# Side-chain replacements in a minibinder against a Devosiaceae HIT domain-containing protein

The target was a HIT domain-containing protein from Devosiaceae.

Target sequence: MSAPADTVVGQRVALAREGRNPWLVARVSSGWVVMSDKQVVPGQLILLADPVVTTLNDLGPRERISFLTDMVLIGDALLAVTGCLRVNYDILGNTDPALHAHIVPRYVSETEERRVMPIWLYDWSTAELFSEDIHGELRRALGVEIARLTLAQAAE

Starting binder sequence: PKFSLKEALKEVLEFMIEILDNGPDEDDIDLAMDFLEFFKRDNIDFFENEDFAEIFDDLEDKIA

Predicted complex (target, then binder):
């Protein structure tokens, strides 16, 4: 089993710490929010755990609450910014074995057939690659809304 | 659609001012510093004009 730091997640966290992650959306308490490399649906996000650990269950109880709460906060940002119908949350790790969560907006505009599928069943070979020219306004808007929600929570 | 980037940023700045004006602890100040650094990096070109540059400077002074 690869050490968590040697995974794609670990490499992307290292880039975020250095201010050099081109997908970066926001910092949250439990890690880093990034745009997915492929935008199968627009606004597809990933929460990368920092510190980098193998699985959700490697976190202590307090850190688990922090990670799960951050997932929901990010989902709230997606709802506000994109107007999506709902958010899908997936914590997997079979291919990239370090803790990360996929946070995926689902839209009324998806075809009827697709709306009942997890995005993992979509055709990823035709997915639009993230680029600042196409997705940058969305990336920045999500970053501001995540910050707003974080600060609103702190101010109560 | 109701989302406005400008309005959301305004609320971010208002929340930061509120936190900093109401007896901030060290964690509050660290949070504000992190958000200011993050927003300036991503939004410097959009918000360099007089409307936001002065507010950013004021917030940096409150953190100092």
């Amino acid at each position: 089993m690869s050490a968590p730091a040697d995974t794609v997640v670990g490499q992307r966290v290292a880039l975020a710490r250095e201010g050099r992650n081109p997908w970066l959306v926001a910092r949250v308490s439990s890690g880093w929010v990034v745009m997915s490399d492929k935008q199968v649906v627009p606004g597809q996000l990933i929460l990368l755990a920092d510190p980098v650990v193998t699985t959700l269950n490697d976190l202590g109880p307090r850190e688990r609450i922090s990670f799960l709460t951050d997932m929901v906060l990010i989902g709230d940002a997606l709802l506000a910014v994109t107007g999506c119908l709902r958010v899908n949350y997936d914590i997997l790790g079979n291919t990239d074995p370090a803790l990360h969560a996929h946070i995926v907006p689902r839209y009324v505009s998806e075809t009827e057939e697709r709306r009942v599928m997890p995005i993992w069943l979509y055709d990823w070979s035709t997915a639009e690659l993230f680029s600042e020219d196409i997705h940058g306004e969305l990336r920045r808007a999500l970053g501001v809304e995540i910050a707003r929600l974080t600060l609103a929570q702190a101010a109560e | 659609p109701k989302f406005s980037l400008k309005e959301a940023l305004k609320e971010v700045l208002e929340f930061m001012i509120e936190i900093l004006d109401n007896g901030p602890d060290e964690d509050d100040i660290d949070l504000a510093m992190d958000f200011l650094e993050f927003f300036k990096r991503d939004n410097i070109d959009f918000f360099e004009n007089e409307d936001f540059a002065e507010i950013f400077d004021d917030l940096e002074d409150k953190i100092a």

All structures and outcomes below are a model's predictions, unverified by experiment.

## 1. A8V and V12A

Both replacements lay in the first helix of the starting binder, which had no reliable placement on the target. The variant was predicted to bind more tightly and became the parent sequence. V8 packed against target A141 and V144, and A12 against target R148. Redistributing bulk may have improved the fit to this target helix, although neither replacement was tested alone.

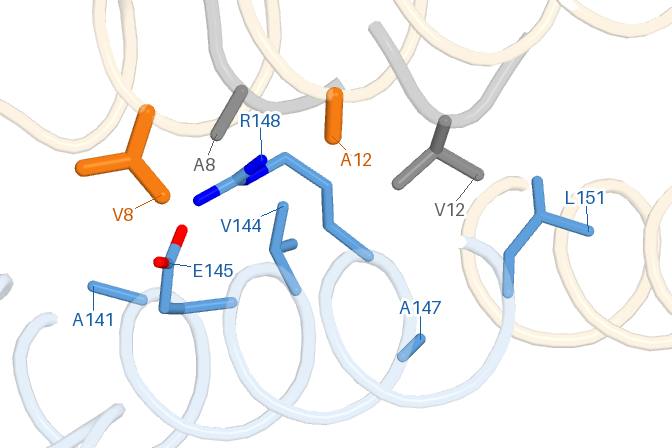
A8V and V12A are shown with old side chains in gray, new ones in orange and target residues, including A141, V144 and R148, in blue. Throughout, dashed lines are the polar contacts of just the one model drawn; the description keeps to bonds found in a majority of the models.

## 2. L9A

L9, in the binder's first helix, had rested against target V144. Predicted binding was stronger with alanine, and L9A was kept. A9 only grazed V144, and binder F39 lost its contact with target A147. These losses did not explain the gain, though a smaller side chain may have eased crowding.

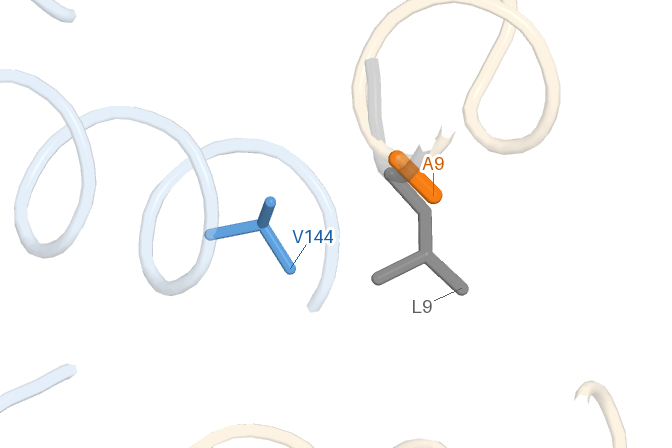
L9A is shown beside target V144.

## 3. F52V

F52, in the binder's fourth helix, had made no lasting contact with the target. The calculation strongly disfavored valine, and the parent sequence stood. The variant could not be placed reliably. No direct contact accounted for this, but the aromatic ring may have supported the binder's own fold.

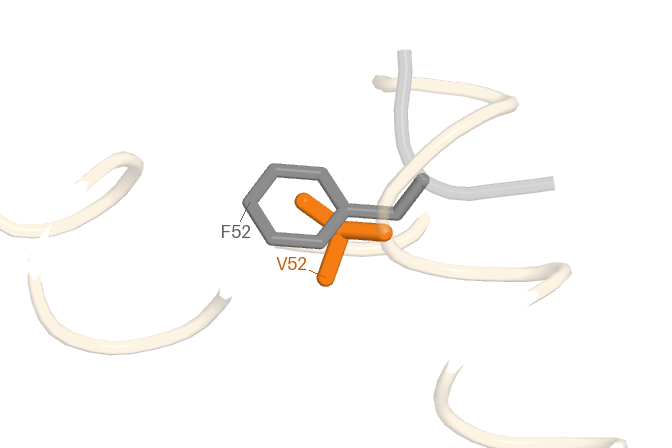
F52V is shown with no target residue near enough to draw.

## 4. F39L and D45E

Binder F39, in the second helix, had packed against target V144, while D45, in the third, formed a salt bridge with target R140. The variant was expected to be a much weaker binder and was dropped. E45 kept the bridge, L39 scarcely reached V144, and binder F38 gained contact with that valine. Either the missing ring or the longer acid could have been responsible.

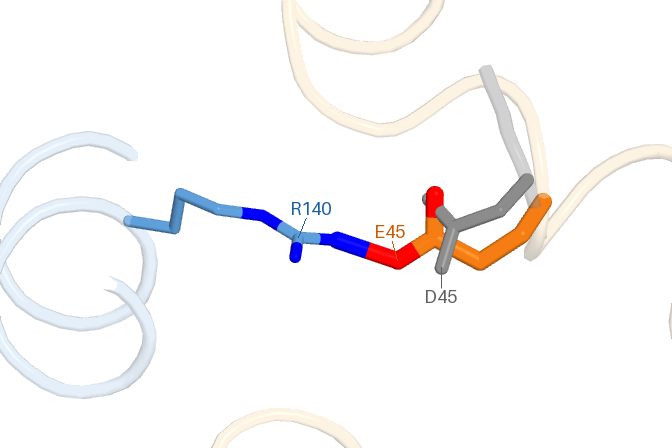
D45E is shown with target R140.

## 5. F39E, R41S and F46V

In the binder's second helix, F39 had contacted target V144 and R41 had brushed target L24. F46, in the third, had lightly touched target R140. Predicted binding was much weaker, and none of the replacements was kept. No dependable complex emerged. A carboxylate beside a nonpolar valine was one plausible cost, inseparable here from the other two changes.

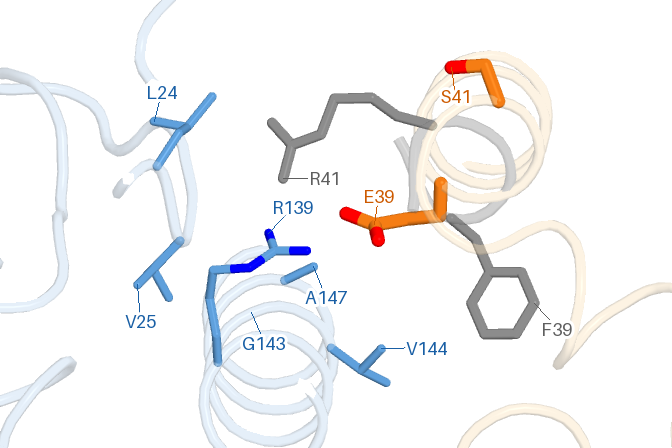
F39E and R41S are overlaid on the earlier pose, near target residues including L24, R139 and V144.

## 6. R41L

Binder R41, with its marginal contact to target L24, was next replaced alone. The variant was predicted to bind far more weakly and was discarded. Although leucine might have suited a nonpolar neighbor, the binder had no settled position. Arginine's charge or hydrogen bonding may have mattered more than its light contact suggested.

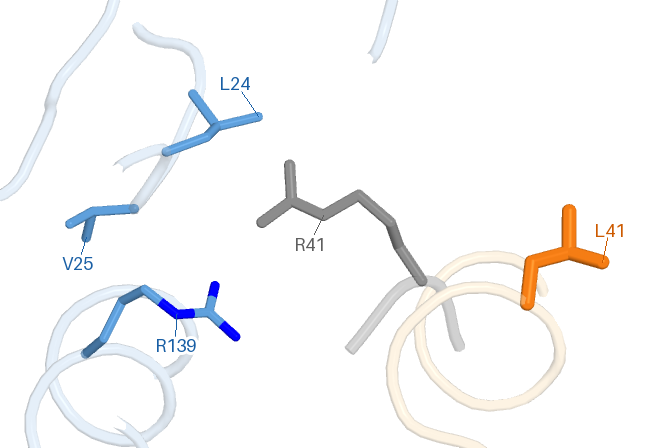
R41L is overlaid on the earlier pose, beside target L24, V25 and R139.

## 7. P1I

P1, at the binder's N-terminus, had lacked a persistent target contact. The calculation favored isoleucine, which entered the parent sequence. I1 lay against target P42, T82, Y107 and L138, so the gain probably came from covering an additional, largely nonpolar patch.

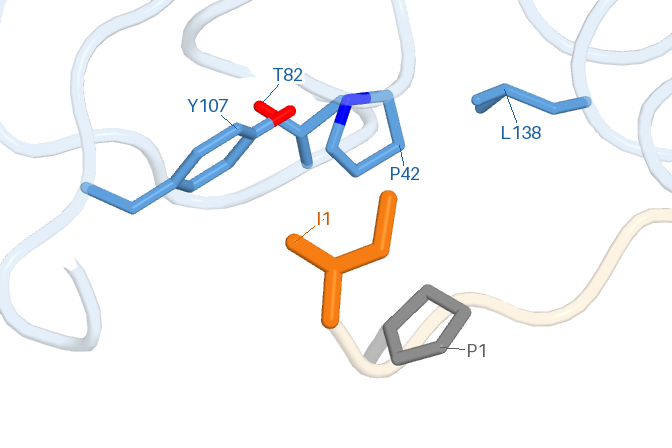
P1I is shown with target P42, T82, Y107 and L138.

## 8. K2L and F15I

Binder K2, in the N-terminal loop, had grazed target V81, and F15, in the first helix, had packed against target R148, L151 and A152. Predicted binding was much weaker, so the parent sequence was retained. The variant gave no trustworthy arrangement, and this pair alone could not distinguish loss of a charge from loss of a ring.

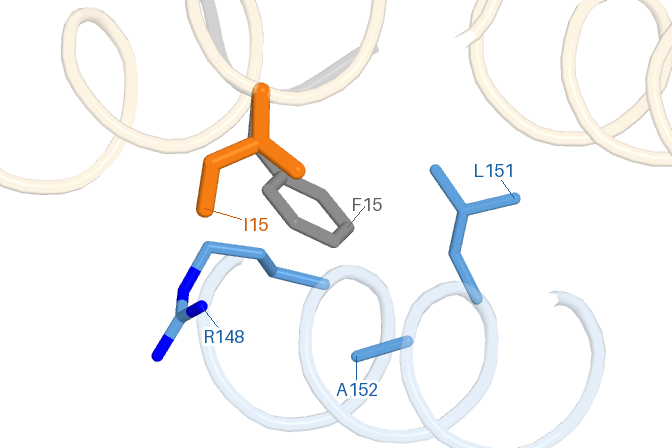
F15I is overlaid on the earlier pose, with target R148, L151 and A152.

## 9. I1F, D28Q and A32I

Binder I1 had contacted target P42, T82, Y107 and L138. In the second helix, D28 had just reached target A155, and A32 had no steady partner. The variant was expected to be a weaker binder and was set aside.

F1 occupied the same patch, while Q28 and I32 both met target L151. Binder K2 and F3 gained backbone hydrogen bonds to target V81, but F3 stopped packing against target V81, E137 and L138. That loss may have outweighed the additions, though no single replacement could be blamed.

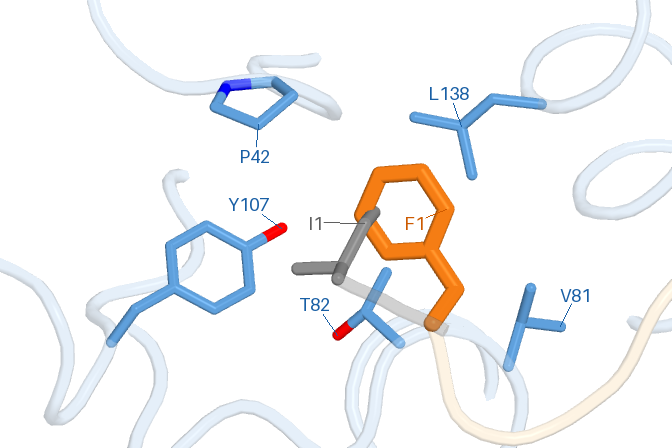
I1F is shown among target P42, V81, T82, Y107 and L138.

## 10. K2L

This variant changed only binder K2, which had marginally contacted target V81. It was strongly disfavored by the calculation and was not kept. Leucine here was enough to leave the binding mode uncertain. The contacts did not explain why, although a probably exposed position might prefer a charged side chain.

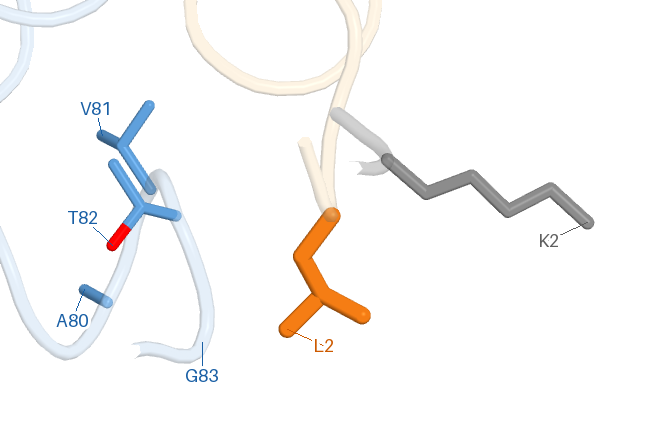
K2L is shown near target A80, V81, T82 and G83.

## 11. F15I

Binder F15, which had spanned target R148, L151 and A152, was also replaced alone. The variant was predicted to bind much more weakly, and phenylalanine stayed. No reliable interface remained. The shorter, β-branched isoleucine probably could not cover the surface that the flat ring had.

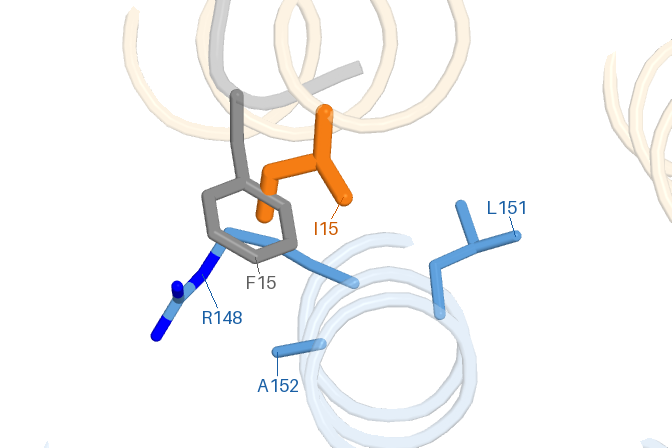
F15I is shown with target R148, L151 and A152.

## 12. E11D and N43E

Binder E11, in the first helix, had brushed target R148, and N43, in the loop after the second helix, had hydrogen-bonded to target R140. Predicted binding was far weaker, and both replacements were dropped. The binder could not be positioned with confidence. Placing acids near arginines was evidently insufficient, perhaps because reach and hydrogen-bond geometry also mattered.

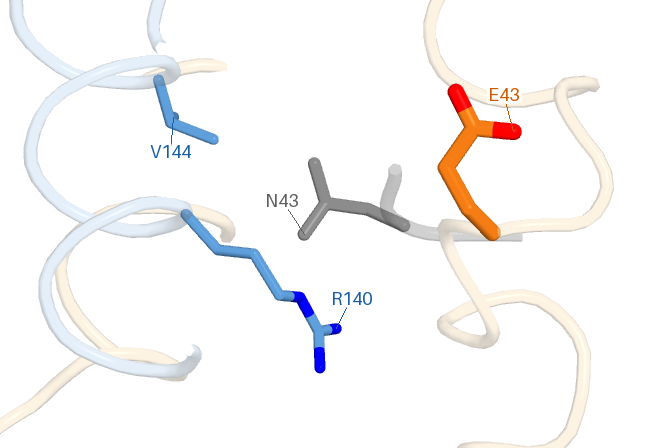
N43E is overlaid on the earlier pose, with target R140 and V144.

## 13. F3I

F3, in the binder's N-terminal loop, had nestled against target V81, E137, L138 and A141. The calculation disfavored isoleucine, and the parent sequence stood. I3 and binder K2 formed backbone hydrogen bonds with V81, and K2 met target T82 and G83, while binder I1 left target P42, T82 and Y107. Backbone pairing apparently did not repay the lost side-chain packing.

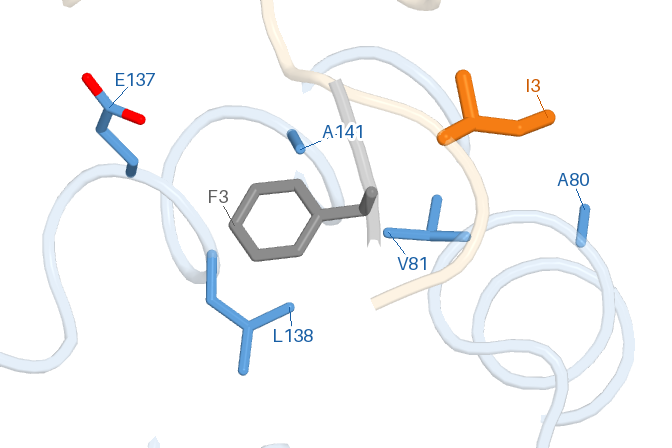
F3I is shown with target A80, V81, E137, L138 and A141.

## 14. K2R, F39Q and D42S

Binder K2 had grazed target V81, and F39 had packed against target V144. D42, at the end of the second helix, had formed a salt bridge with target R139 and a backbone hydrogen bond to target R140. The variant was expected to be a far weaker binder and was discarded. It had no well-defined placement. Losing the acid or the nonpolar ring could have contributed, but the three effects were not separated.

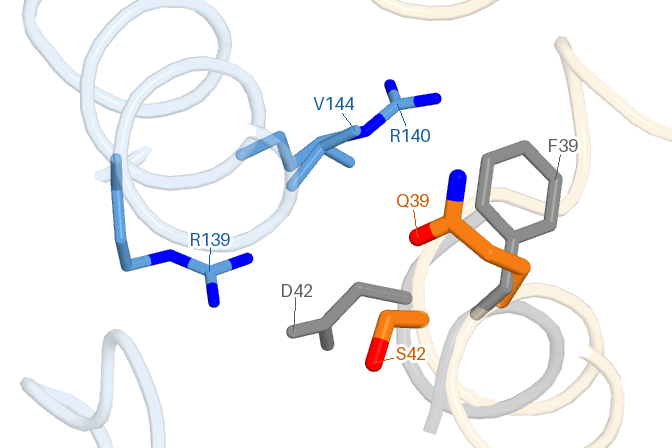
D42S and F39Q are overlaid on the earlier pose, with target R139, R140 and V144.

## 15. M16A, A32I and F38I

M16, in the binder's first helix, had contacted target L151. In the second, A32 had no steady contact, and F38 lay against target A26, G143 and A147. Predicted binding was much stronger, and the variant became the parent sequence.

The binder shifted, with I38 against target L24 and A26, and A16 and I32 only skimming L151. Binder L5 gained packing with target V144, as did binder V8 and E11 with target R148, while binder I1 left target P42, T82 and Y107. Trimming two large side chains may have let the first helix seat better, but the credit belonged to the combination.

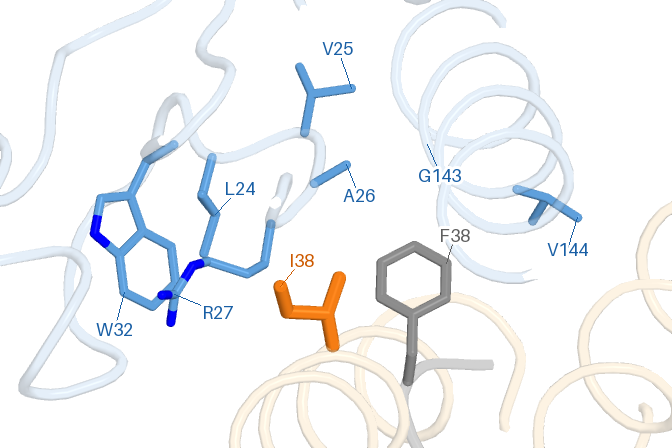
F38I is shown among target residues including L24, A26 and G143.

## 16. N43Q

Binder loop residue N43 had both hydrogen-bonded to and packed against target R140. The variant was predicted to bind much more weakly and was dropped. Q43 hardly reached R140, and the binder moved. Despite some new contacts, binder L5 lost its packing with target V144, and V8 and E11 lost theirs with target R148. One extra methylene probably put the amide out of position for its hydrogen bond.

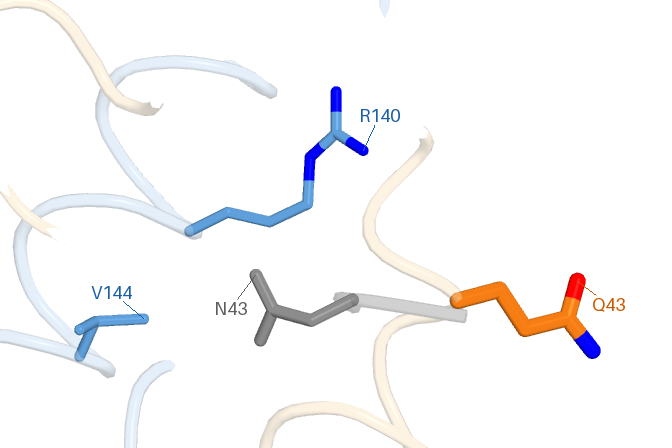
N43Q is shown with target R140 and V144.

## 17. I1F and N43Q

In the parent sequence, I1 now had no stable target contact, while N43 held target R140. The calculation strongly disfavored the pair, and neither was kept. F1 reached target P42, T82, Y107 and L138, and binder K2 and F3 made backbone hydrogen bonds to target V81. However, Q43 lost the hydrogen bond to R140, and the shifted binder gave up packing through F3 and L5. The terminal contacts apparently could not offset N43Q.

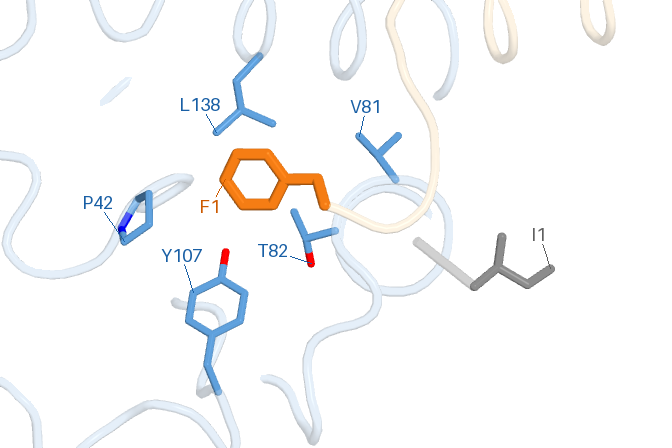
I1F is shown near target P42, V81, T82, Y107 and L138, with the old binder overlaid on the new pose.

## 18. F35A

F35, in the binder's second helix, had packed against target A147 and L151. Predicted binding was far weaker with alanine, and the parent sequence was retained. No convincing complex was found, probably because a methyl group left a gap over this nonpolar surface.

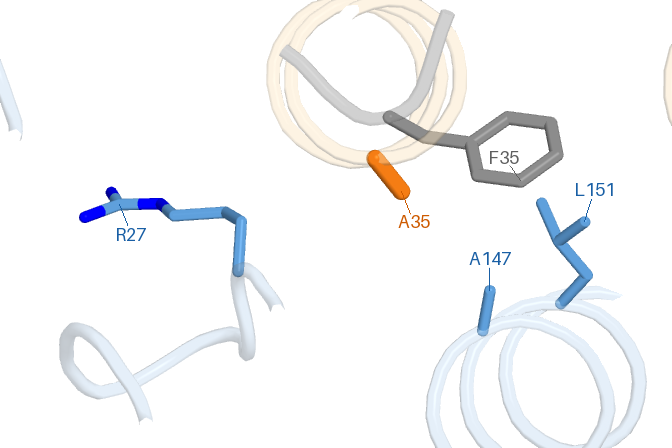
F35A is shown with target R27, A147 and L151.

## Final design and the target's preferences

Variant 15 was the best design, carrying P1I, A8V, L9A, V12A, M16A, A32I and F38I. It had a confidently modelled interface and was expected to be a much stronger binder than the starting design.

Final binder sequence: IKFSLKEVAKEALEFAIEILDNGPDEDDIDLIMDFLEIFKRDNIDFFENEDFAEIFDDLEDKIA

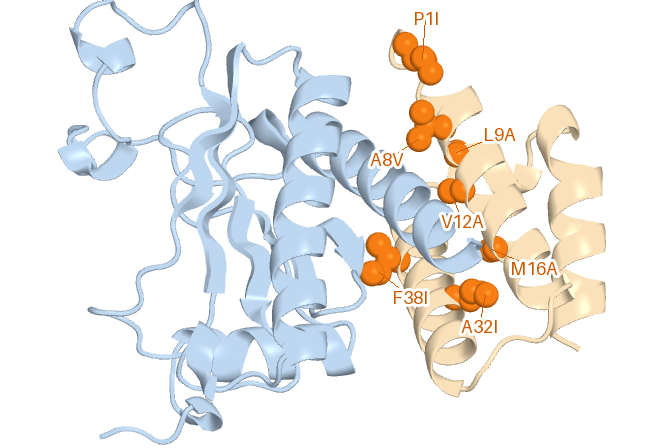
The final complex is shown with the target in pale blue, the binder in pale orange and side chains that differ from the start as orange spheres.

The predictions favored nonpolar coverage of the target helix from A141 to A155. Binder F3, F15 and F35 supplied aromatic rings, each preferred to the smaller residue tried, and L5, V8, I19 and L31 added aliphatic packing. Alanine was favored at binder position 9. V8, A12, A16, I32 and I38 were favored only in combinations, with I38 covering target L24 and A26.

The modelled interface also gave the target's arginines polar partners. Binder E11, D34, D42 and D45 formed salt bridges with target R148, R27, R139 and R140, respectively. The short amide of binder N43 hydrogen-bonded to R140, and binder R41 to the backbone of target L24.

The predictions argued against lengthening binder N43, placing leucine at positions 2 or 41, or shrinking the phenylalanines at 3, 15, 35 and even the noncontacting 52. Every variant that replaced F39 was also disfavored, though each carried other changes. Extra backbone hydrogen bonds to target V81 brought no predicted advantage when they came at the cost of side-chain packing.